# Nanobody substitutions against a Paracoccaceae endonuclease

The target was an endonuclease from Paracoccaceae, possibly a single domain of the full protein. Its binding site combined a helical stretch in the middle of the chain, neighbouring strands and the C-terminal loop.

Target sequence: MTGLAAEDSVARHYARKGRVIEARRWRGPGGEIDMILREGARLVFVEVKASRSFDAAICRLTRRQIDRICRSAEAYCGAAPDGLLTEMRFDLALVDARGAVRVIENAFDAG

Starting nanobody (VHH): EVQLVESGGGLVQAGGSLRLSCVASGITFSLYIMAWYRQPPGNERDWVATIFKSGAEYADSVKGRFTVSRDNAKNTLYLQMNSLEPEDTATYYCWDITDDIWGQGTLVTVSS

A model of the two together, with the target as the first chain:
Amino acid sequence: MTGLAAEDSVARHYARKGRVIEARRWRGPGGEIDMILREGARLVFVEVKASRSFDAAICRLTRRQIDRICRSAEAYCGAAPDGLLTEMRFDLALVDARGAVRVIENAFDAG
Amino acid sequence: EVQLVESGGGLVQAGGSLRLSCVASGITFSLYIMAWYRQPPGNERDWVATIFKSGAEYADSVKGRFTVSRDNAKNTLYLQMNSLEPEDTATYYCWDITDDIWGQGTLVTVSS
């Protein structure tokens, strides 16, 4: 159950930092978004990648997955108060075998 | 189709510096996540560094000595290597992680 354990590690990481998690495992037209944070009017879409090490986790991100995430993020924003004008950021949360979390903020763009 | 070409490798003495370049051609919107890997003679490829839209991550063995950067106007990824050690001898590859495209590599030899 690496995916659930990794997501829980990331959620705990954000909770310790006082970040507001608005949704988890949100299903959109491009598929599931692992985590969505609220920062005022800005939404942060988080992809969680877990592996034996941070470098192995980085290598699991693919172009197809970026496109999928962006499609679902646009749908999520369409329901938000500012609609498609909502400020979006895409972060990558890496989890190693020990459950350590490293977050790379603003890791990629909506294509 | 994206193609990546590394250059800047060569023979350098320990303690020296070298800057590698990776020029991308056929670029579209997909080059936000790029990486450097190296393959020492007779060994597997090792991760060196990854650059994201904002920020970079480094392997512990090169942190503080190597700096990755990019010039989006020139479609070029750089690796500045300082304080080189014989253990840094390898063929260095650039990699477009999101498109899974590898360059052909450039050889760096560090002599003592």
């Amino acid at each position: 159950m690496t995916g659930l354990a990794a997501e829980d590690s990331v959620a705990r990481h954000y909770a310790r930092k006082g970040r507001v998690i608005e949704a988890r495992r949100w299903r959109g037209p491009g598929g599931e978004i692992d985590m969505i944070l609220r920062e005022g009017a800005r939404l942060v879409f988080v992809e969680v990648k877990a592996s034996r090490s941070f470098d192995a986790a980085i290598c699991r991100l693919t172009r197809r997955q970026i496109d999928r995430i962006c499609r679902s993020a646009e749908a999520y924003c369409g329901a938000a108060p500012d609609g498609l004008l909502t400020e979006m950021r895409f972060d990558l949360a890496l989890v190693d075998a020990r459950g350590a979390v490293r977050v790379i903020e603003n890791a990629f763009d909506a294509g | 189709e994206v193609q990546l070409v590394e250059s800047g490798g060569g023979l350098v003495q320990a303690g020296g510096s070298l800057r590698l370049s990776c020029v991308a051609s056929g670029i579209t919107f997909s080059l936000y996540i790029m990486a450097w890997y190296r393959q020492p003679p007779g060994n597997e490829r090792d991760w060196v560094a990854t650059i994201f839209k904002s920020g970079a991550e480094y392997a512990d063995s090169v942190k503080g000595r190597f700096t990755v950067s990019r010039d989006n106007a020139k479609n070029t990824l750089y690796l500045q290597m300082n304080s080189l050690e014989p253990e840094d001898t390898a063929t260095y590859y650039c990699w477009d992680i999101t498109d899974d495209i590898w360059g052909q590599g450039t050889l760096v030899t560090v002599s003592s």

All structures and binding effects described here were computed rather than measured. Residues are numbered sequentially along each chain, not by an antibody scheme.

## T50F and T98D

With T50F in CDR2 and T98D in CDR3, the binder's predicted hold on the target was about the same as the starting design's. F50 kept the threonine's contact with target I58 and also reached C59. D98 formed a salt bridge with target R63, but gave up a backbone hydrogen bond to that residue and a contact with I66. Gains and losses may have cancelled, and the starting design was retained.

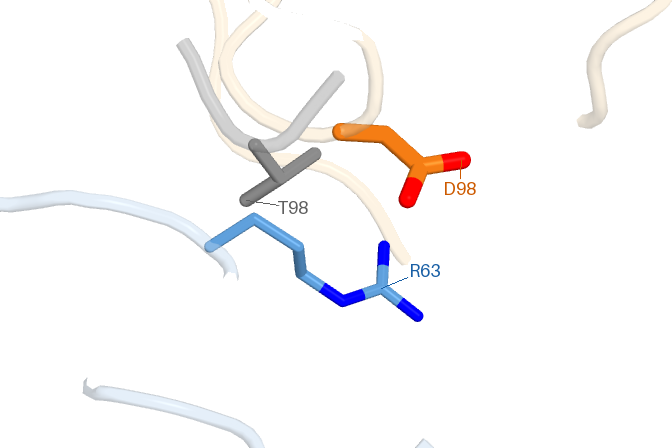
T98D beside target R63, with the old binder laid onto the new pose, the old side chain in gray, the new one in orange and the target in blue. Each close-up shows one of several predicted models, with close polar atoms joined by dashes; the description keeps to bonds found in a majority of the models.

## S54Y

The model indicated that S54Y, in CDR2, weakened the interface. The serine had rested against target N106, their backbones joined by a hydrogen bond. The mutant could not be placed reliably on the target, so a poor fit for the bulky ring was only a guess. Serine stayed.

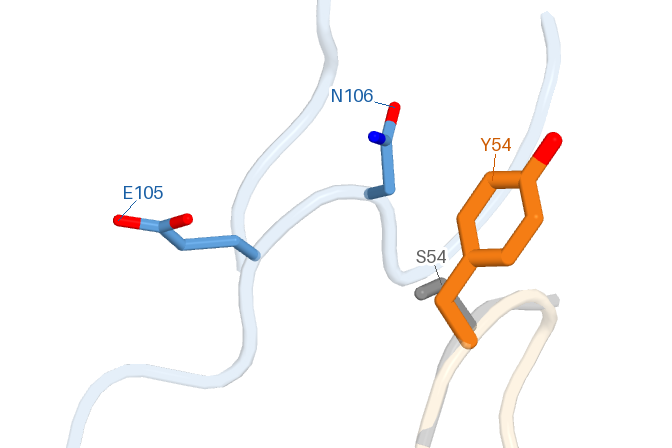
S54Y with target E105 and N106.

## S30D and F52Y

With S30D in CDR1 and F52Y in CDR2 installed, the nanobody was predicted to be an inferior binder. S30 had made no consistent contact, whereas F52 had sat among the hydrophobic target residues I58, L92, I104 and A107. A hydroxyl might be costly to bury there, but the mutant's position was uncertain and neither substitution was tested alone. Both were dropped.

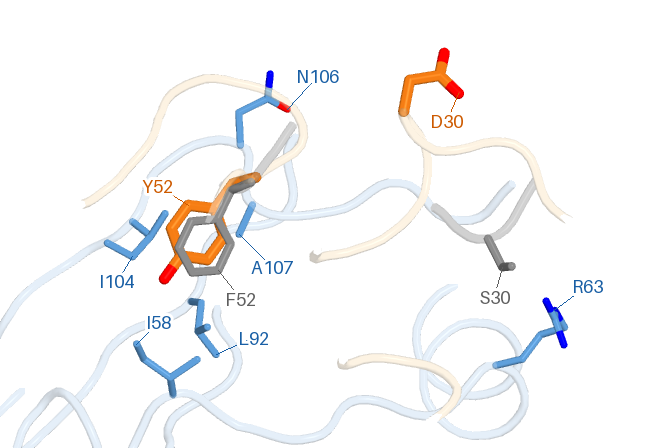
F52Y and S30D with target I58, R63, L92, I104, N106 and A107.

## K53H and S54L

Once K53H and S54L were made in CDR2, the modelled grip was looser than the starting design's. K53 had lain along target N106, F108 and D109, with a salt bridge to D109 and a backbone hydrogen bond to A107. Histidine, shorter and mostly neutral, would probably replace that charge poorly, while leucine put a nonpolar group where S54 had met target N106. No dependable complex emerged to check either idea, and the pair was not kept.

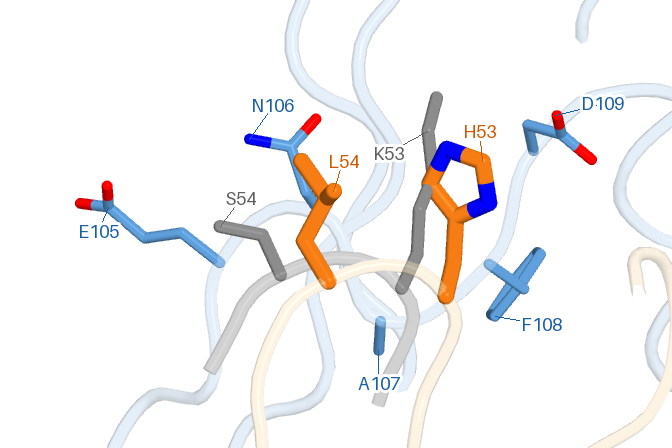
K53H and S54L with the target loop from E105 to D109.

## F29R

For the CDR1 mutant F29R, binding was expected to be far stronger than the starting design's. The phenylalanine had no lasting contact, while the arginine lay against target R63. That pairing of like charges did not by itself explain the gain.

Nearby, binder S30 gained a backbone hydrogen bond to target R63, and binder Y32 met target F108 and hydrogen-bonded to D109. Closer engagement of CDR1 as a whole may have outweighed the loss of binder F52's contact with target L92 and binder K53's hydrogen bond to target N106. This mutant became the best design so far.

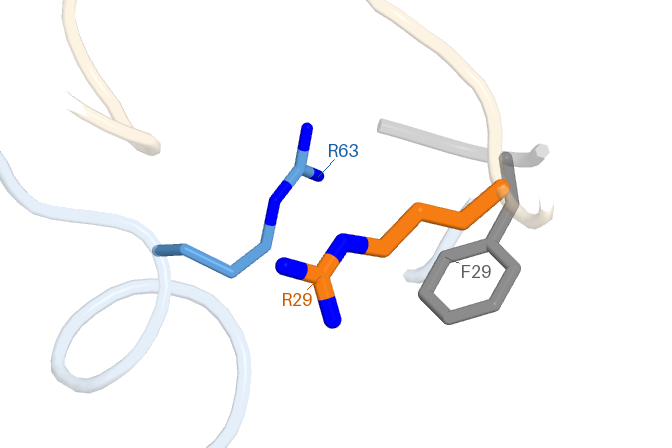
F29R with target R63.

## S54G

Compared with the best design so far, the binder carrying S54G showed a loss of predicted affinity. In that design, S54 made a further hydrogen bond to target N106 besides the one between their backbones. Glycine preserved only the backbone bond, suggesting that the serine side chain contributed. S54 was retained.

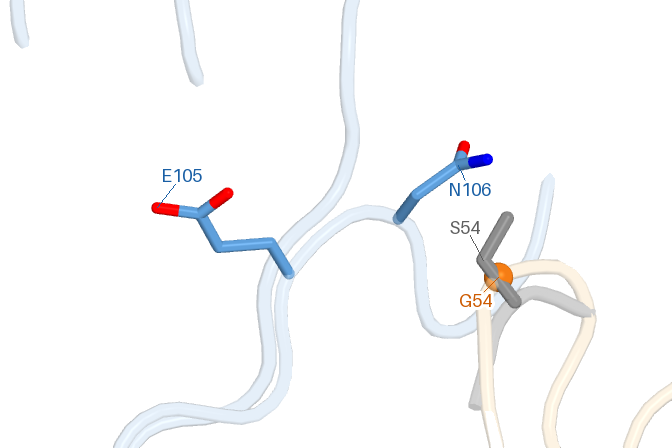
S54G with target E105 and N106.

## R29S

With R29S, the computed hold on the target loosened. Serine lost the arginine's contact with target R63 and found no stable replacement. Removing the like-charge pairing thus brought no net benefit, perhaps because arginine's reach mattered more. R29 stayed.

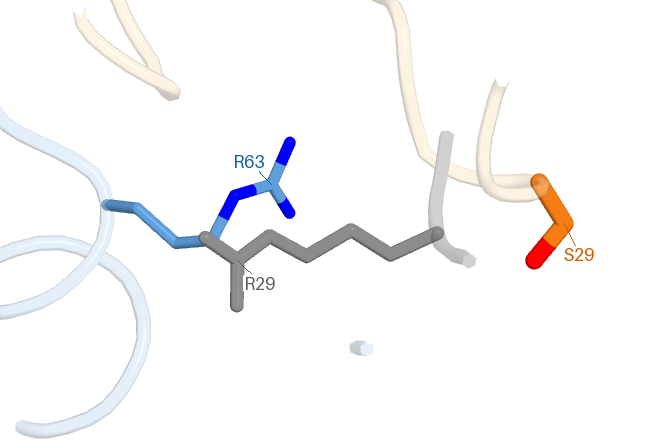
R29S with target R63.

## S30K and Y32L

According to the model, S30K and Y32L together strengthened the interface. K30 kept the backbone hydrogen bond to target R63, added a salt bridge to D109 and touched G111. Binder position 32 changed partners: tyrosine had met target F108 and D109, whereas leucine settled against R63 and I66.

CDR1 now offered a positive charge to the target's acidic tail and a nonpolar side chain to its helix. Either or both could have accounted for the gain, and both were carried forward with F29R.

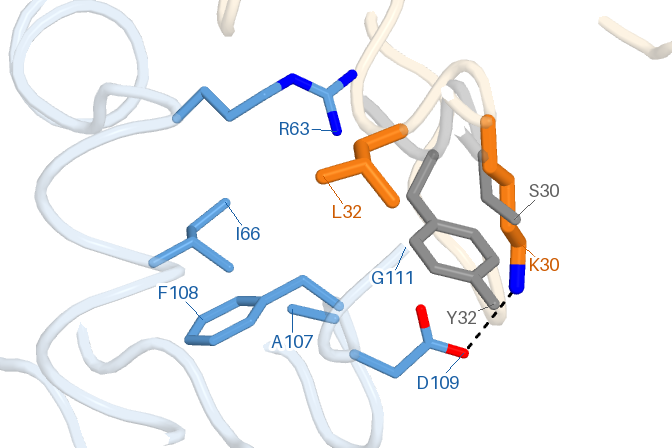
Y32L and S30K with target R63, I66, A107, F108, D109 and G111.

## E57I

With E57I installed in CDR2, the nanobody was predicted to be a superior binder. The glutamate had formed a salt bridge with target R102 and touched I104. Isoleucine instead lay against target I58 and R102. Covering more of the hydrophobic patch was plausibly worth more than an ion pair that had to compete with water. E57I joined the best design so far.

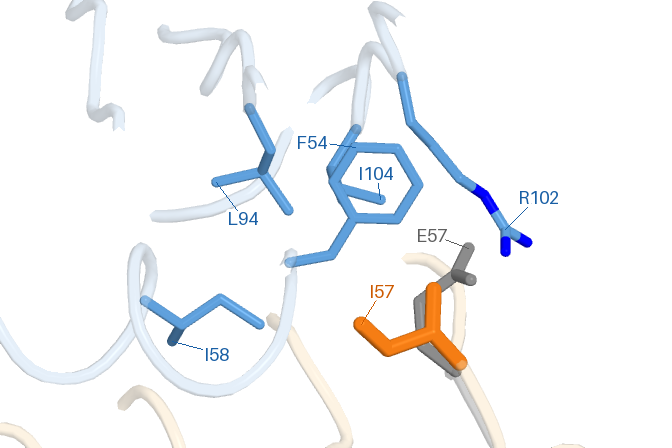
E57I with target F54, I58, L94, R102 and I104.

## T98D

Once T98D was made on its own, the binder was predicted to grip more loosely than the best design so far. Aspartate again traded the backbone hydrogen bond to target R63 and the contact with I66 for a salt bridge to R63. Binder D99 lost its own bridge to that arginine, so the new acid appeared merely to displace its neighbour. A hydrogen bond that binder R29 had by now formed to the backbone of target A110 also disappeared. T98 was kept.

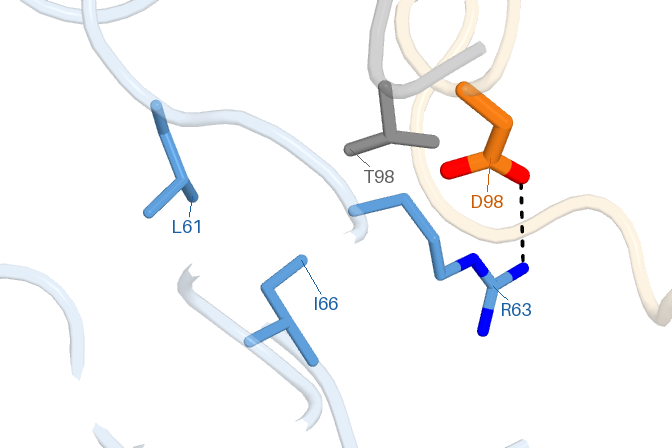
T98D with target L61, R63 and I66.

## I33M and S54M

For the mutant with I33M and S54M, expected binding was far weaker than that of the best design so far. I33, in CDR1, had only grazed target I58, L61 and A107, and methionine made firmer contact with L61. M54 stayed against target N106 but lacked serine's additional hydrogen bond. The backbone bond between binder T98 and target R63 was also lost, as was binder R29's bond to target A110. These polar losses may have contributed, though neither substitution could be blamed alone. Both were discarded.

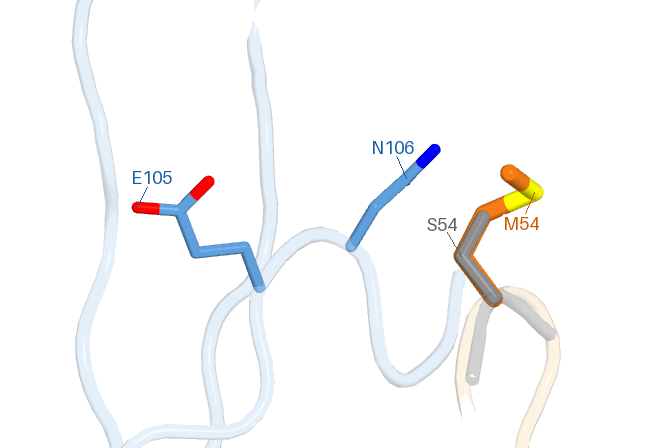
S54M with target E105 and N106.

## S54Q

Relative to the best design so far, the binder carrying S54Q showed essentially no change in predicted affinity. Glutamine reproduced serine's contacts with target N106, including the hydrogen bond that glycine and methionine had lacked. A longer side chain therefore seemed acceptable if it was flexible and polar. Binder R29's bond to target A110 was lost at no evident cost. With nothing gained, serine remained.

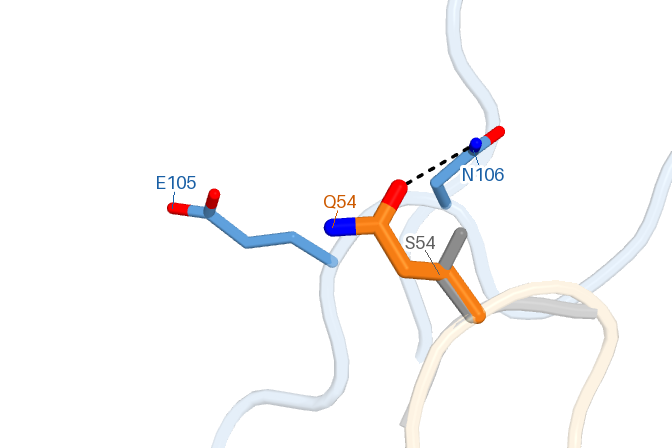
S54Q with target E105 and N106.

## F52A and W95F

With F52A in CDR2 and W95F in CDR3, the modelled hold slackened. A52 still touched target A107 but no longer reached I58 or I104, and F95 lost the tryptophan's contact with target C59. Binder I57 also left target I58. Binder I33 and I97 picked up contacts with target I58 and C59 respectively, but apparently could not make up for the smaller side chains. Neither substitution was adopted.

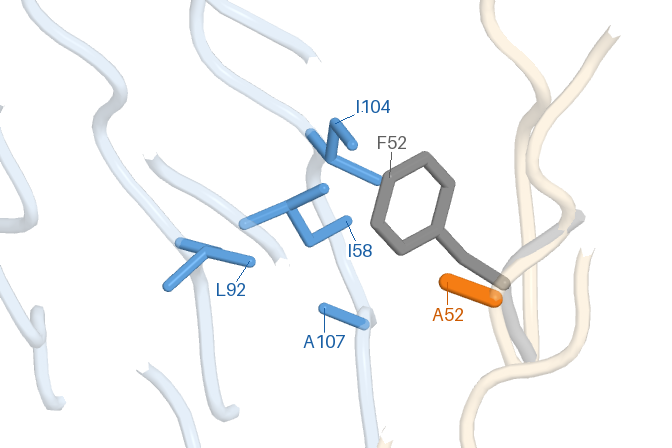
F52A with target I58, L92, I104 and A107.

## F52W

The model indicated that F52W greatly weakened the interface. Phenylalanine had fitted among target I58, I104 and A107, while the tryptophan mutant yielded no trustworthy arrangement of the two chains. The indole may have been too large for that space, though there were no contacts to confirm it. F52 stayed.

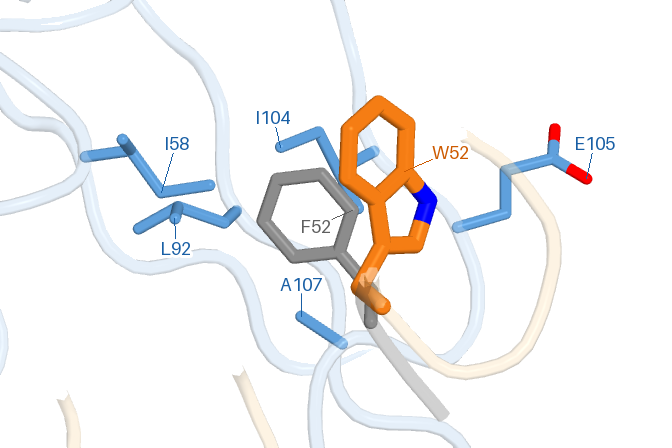
F52W with target I58, L92, I104, E105 and A107.

## L32D and T98Q

With L32D and T98Q in place, the nanobody was predicted to be a poorer binder. D32 left target R63 and I66 for F108 and hydrogen-bonded to the backbone of D109, which brought like charges together. Binder K30 lost touch with target G111, and binder R29 lost its bond to target A110. Q98 preserved the threonine's contacts, making the aspartate the likelier cause, although it was not tested alone. The pair was set aside.

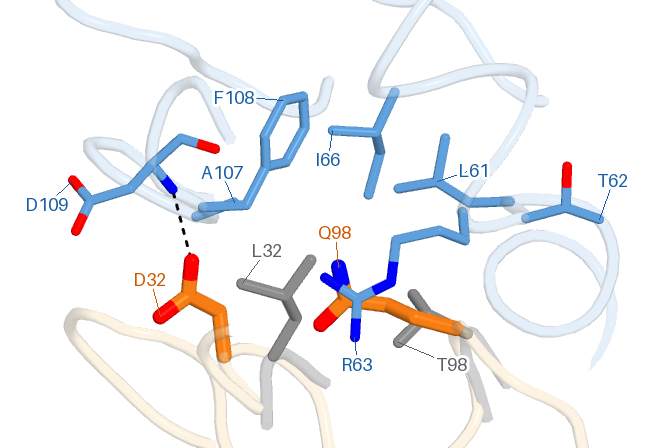
T98Q and L32D with target L61, T62, R63, I66, A107, F108 and D109.

## L32W

Once L32W was made, the computed grip was about as tight as that of the best design so far. Tryptophan exchanged leucine's contacts with target R63 and I66 for contacts with F108 and D109, hydrogen-bonding to D109 as tyrosine had. Binder K30 lost its salt bridge to that residue, while binder I33, K53 and T98 gained contacts. The changes seemed to balance, and L32 was retained.

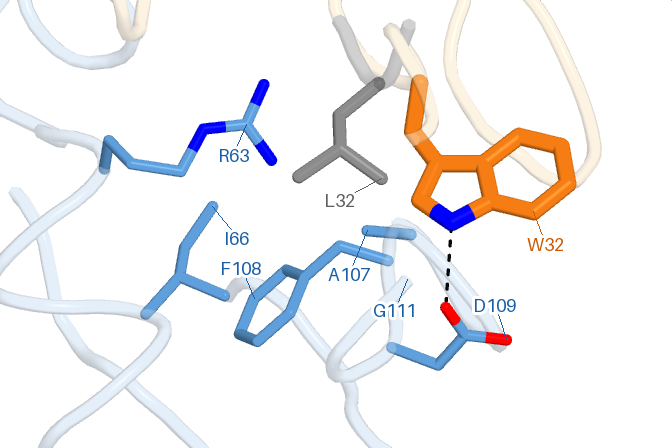
L32W with target R63, I66, A107, F108, D109 and G111.

## A56Y and I97F

For the mutant with A56Y in CDR2 and I97F in CDR3, binding was expected to be much weaker than that of the best design so far. Y56 made a backbone hydrogen bond to target R102, where alanine had no regular partner. Binder position 97 moved from target I58 to L61, T62, R63 and I66. Meanwhile, binder R29 lost both its contact with target R63 and a salt bridge it had been making to D67. The new ring at 97 may have disturbed CDR1 at the helix, but the substitutions were not separated. Neither was kept.

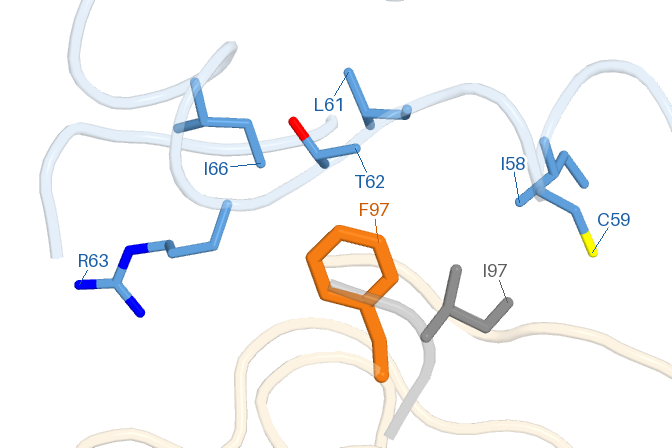
I97F with target I58, C59, L61, T62, R63 and I66.

## The design with F29R, S30K, Y32L and E57I

The overall best design carried F29R, S30K, Y32L and E57I. It was predicted to bind far better than the starting nanobody, and its interface was modelled with confidence.

Final sequence: EVQLVESGGGLVQAGGSLRLSCVASGITRKLLIMAWYRQPPGNERDWVATIFKSGAIYADSVKGRFTVSRDNAKNTLYLQMNSLEPEDTATYYCWDITDDIWGQGTLVTVSS

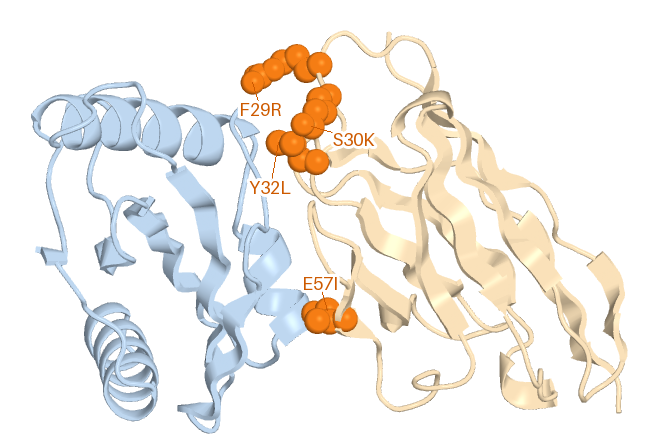
The whole final complex, with the target in pale blue, the binder in pale orange and the side chains that differ from the start as orange spheres.

## What the predictions favored

In CDR1, the predictions favored long, positively charged side chains within reach of target acids. Binder R29, the clearest single gain, ultimately paired with target D67. Binder K30, which arrived together with L32, paired with target D109. Position 32 accepted leucine or tryptophan about equally.

The target's hydrophobic patch around I58 and I104 was best served by phenylalanine at binder position 52 and isoleucine at 57, with binder W95 covering target C59. Along the target's C-terminal loop, binder K53 and S54 supplied backbone hydrogen bonds, K53 added a salt bridge, and position 54 did best with serine or glutamine. Target R63 was held by the backbone of binder T98 and the charge of binder D99.

The predictions argued against serine at binder position 29, tryptophan at 52, and glycine or tyrosine at 54, and aspartate at 98 never brought a gain. Acids at 30 or 32, alanine or tyrosine at 52, histidine at 53, leucine or methionine at 54, and added rings at 56 and 97 also fared poorly, though only paired substitutions supported those cautions. A new salt bridge or contact was no guarantee of better predicted binding when established contacts were lost alongside it.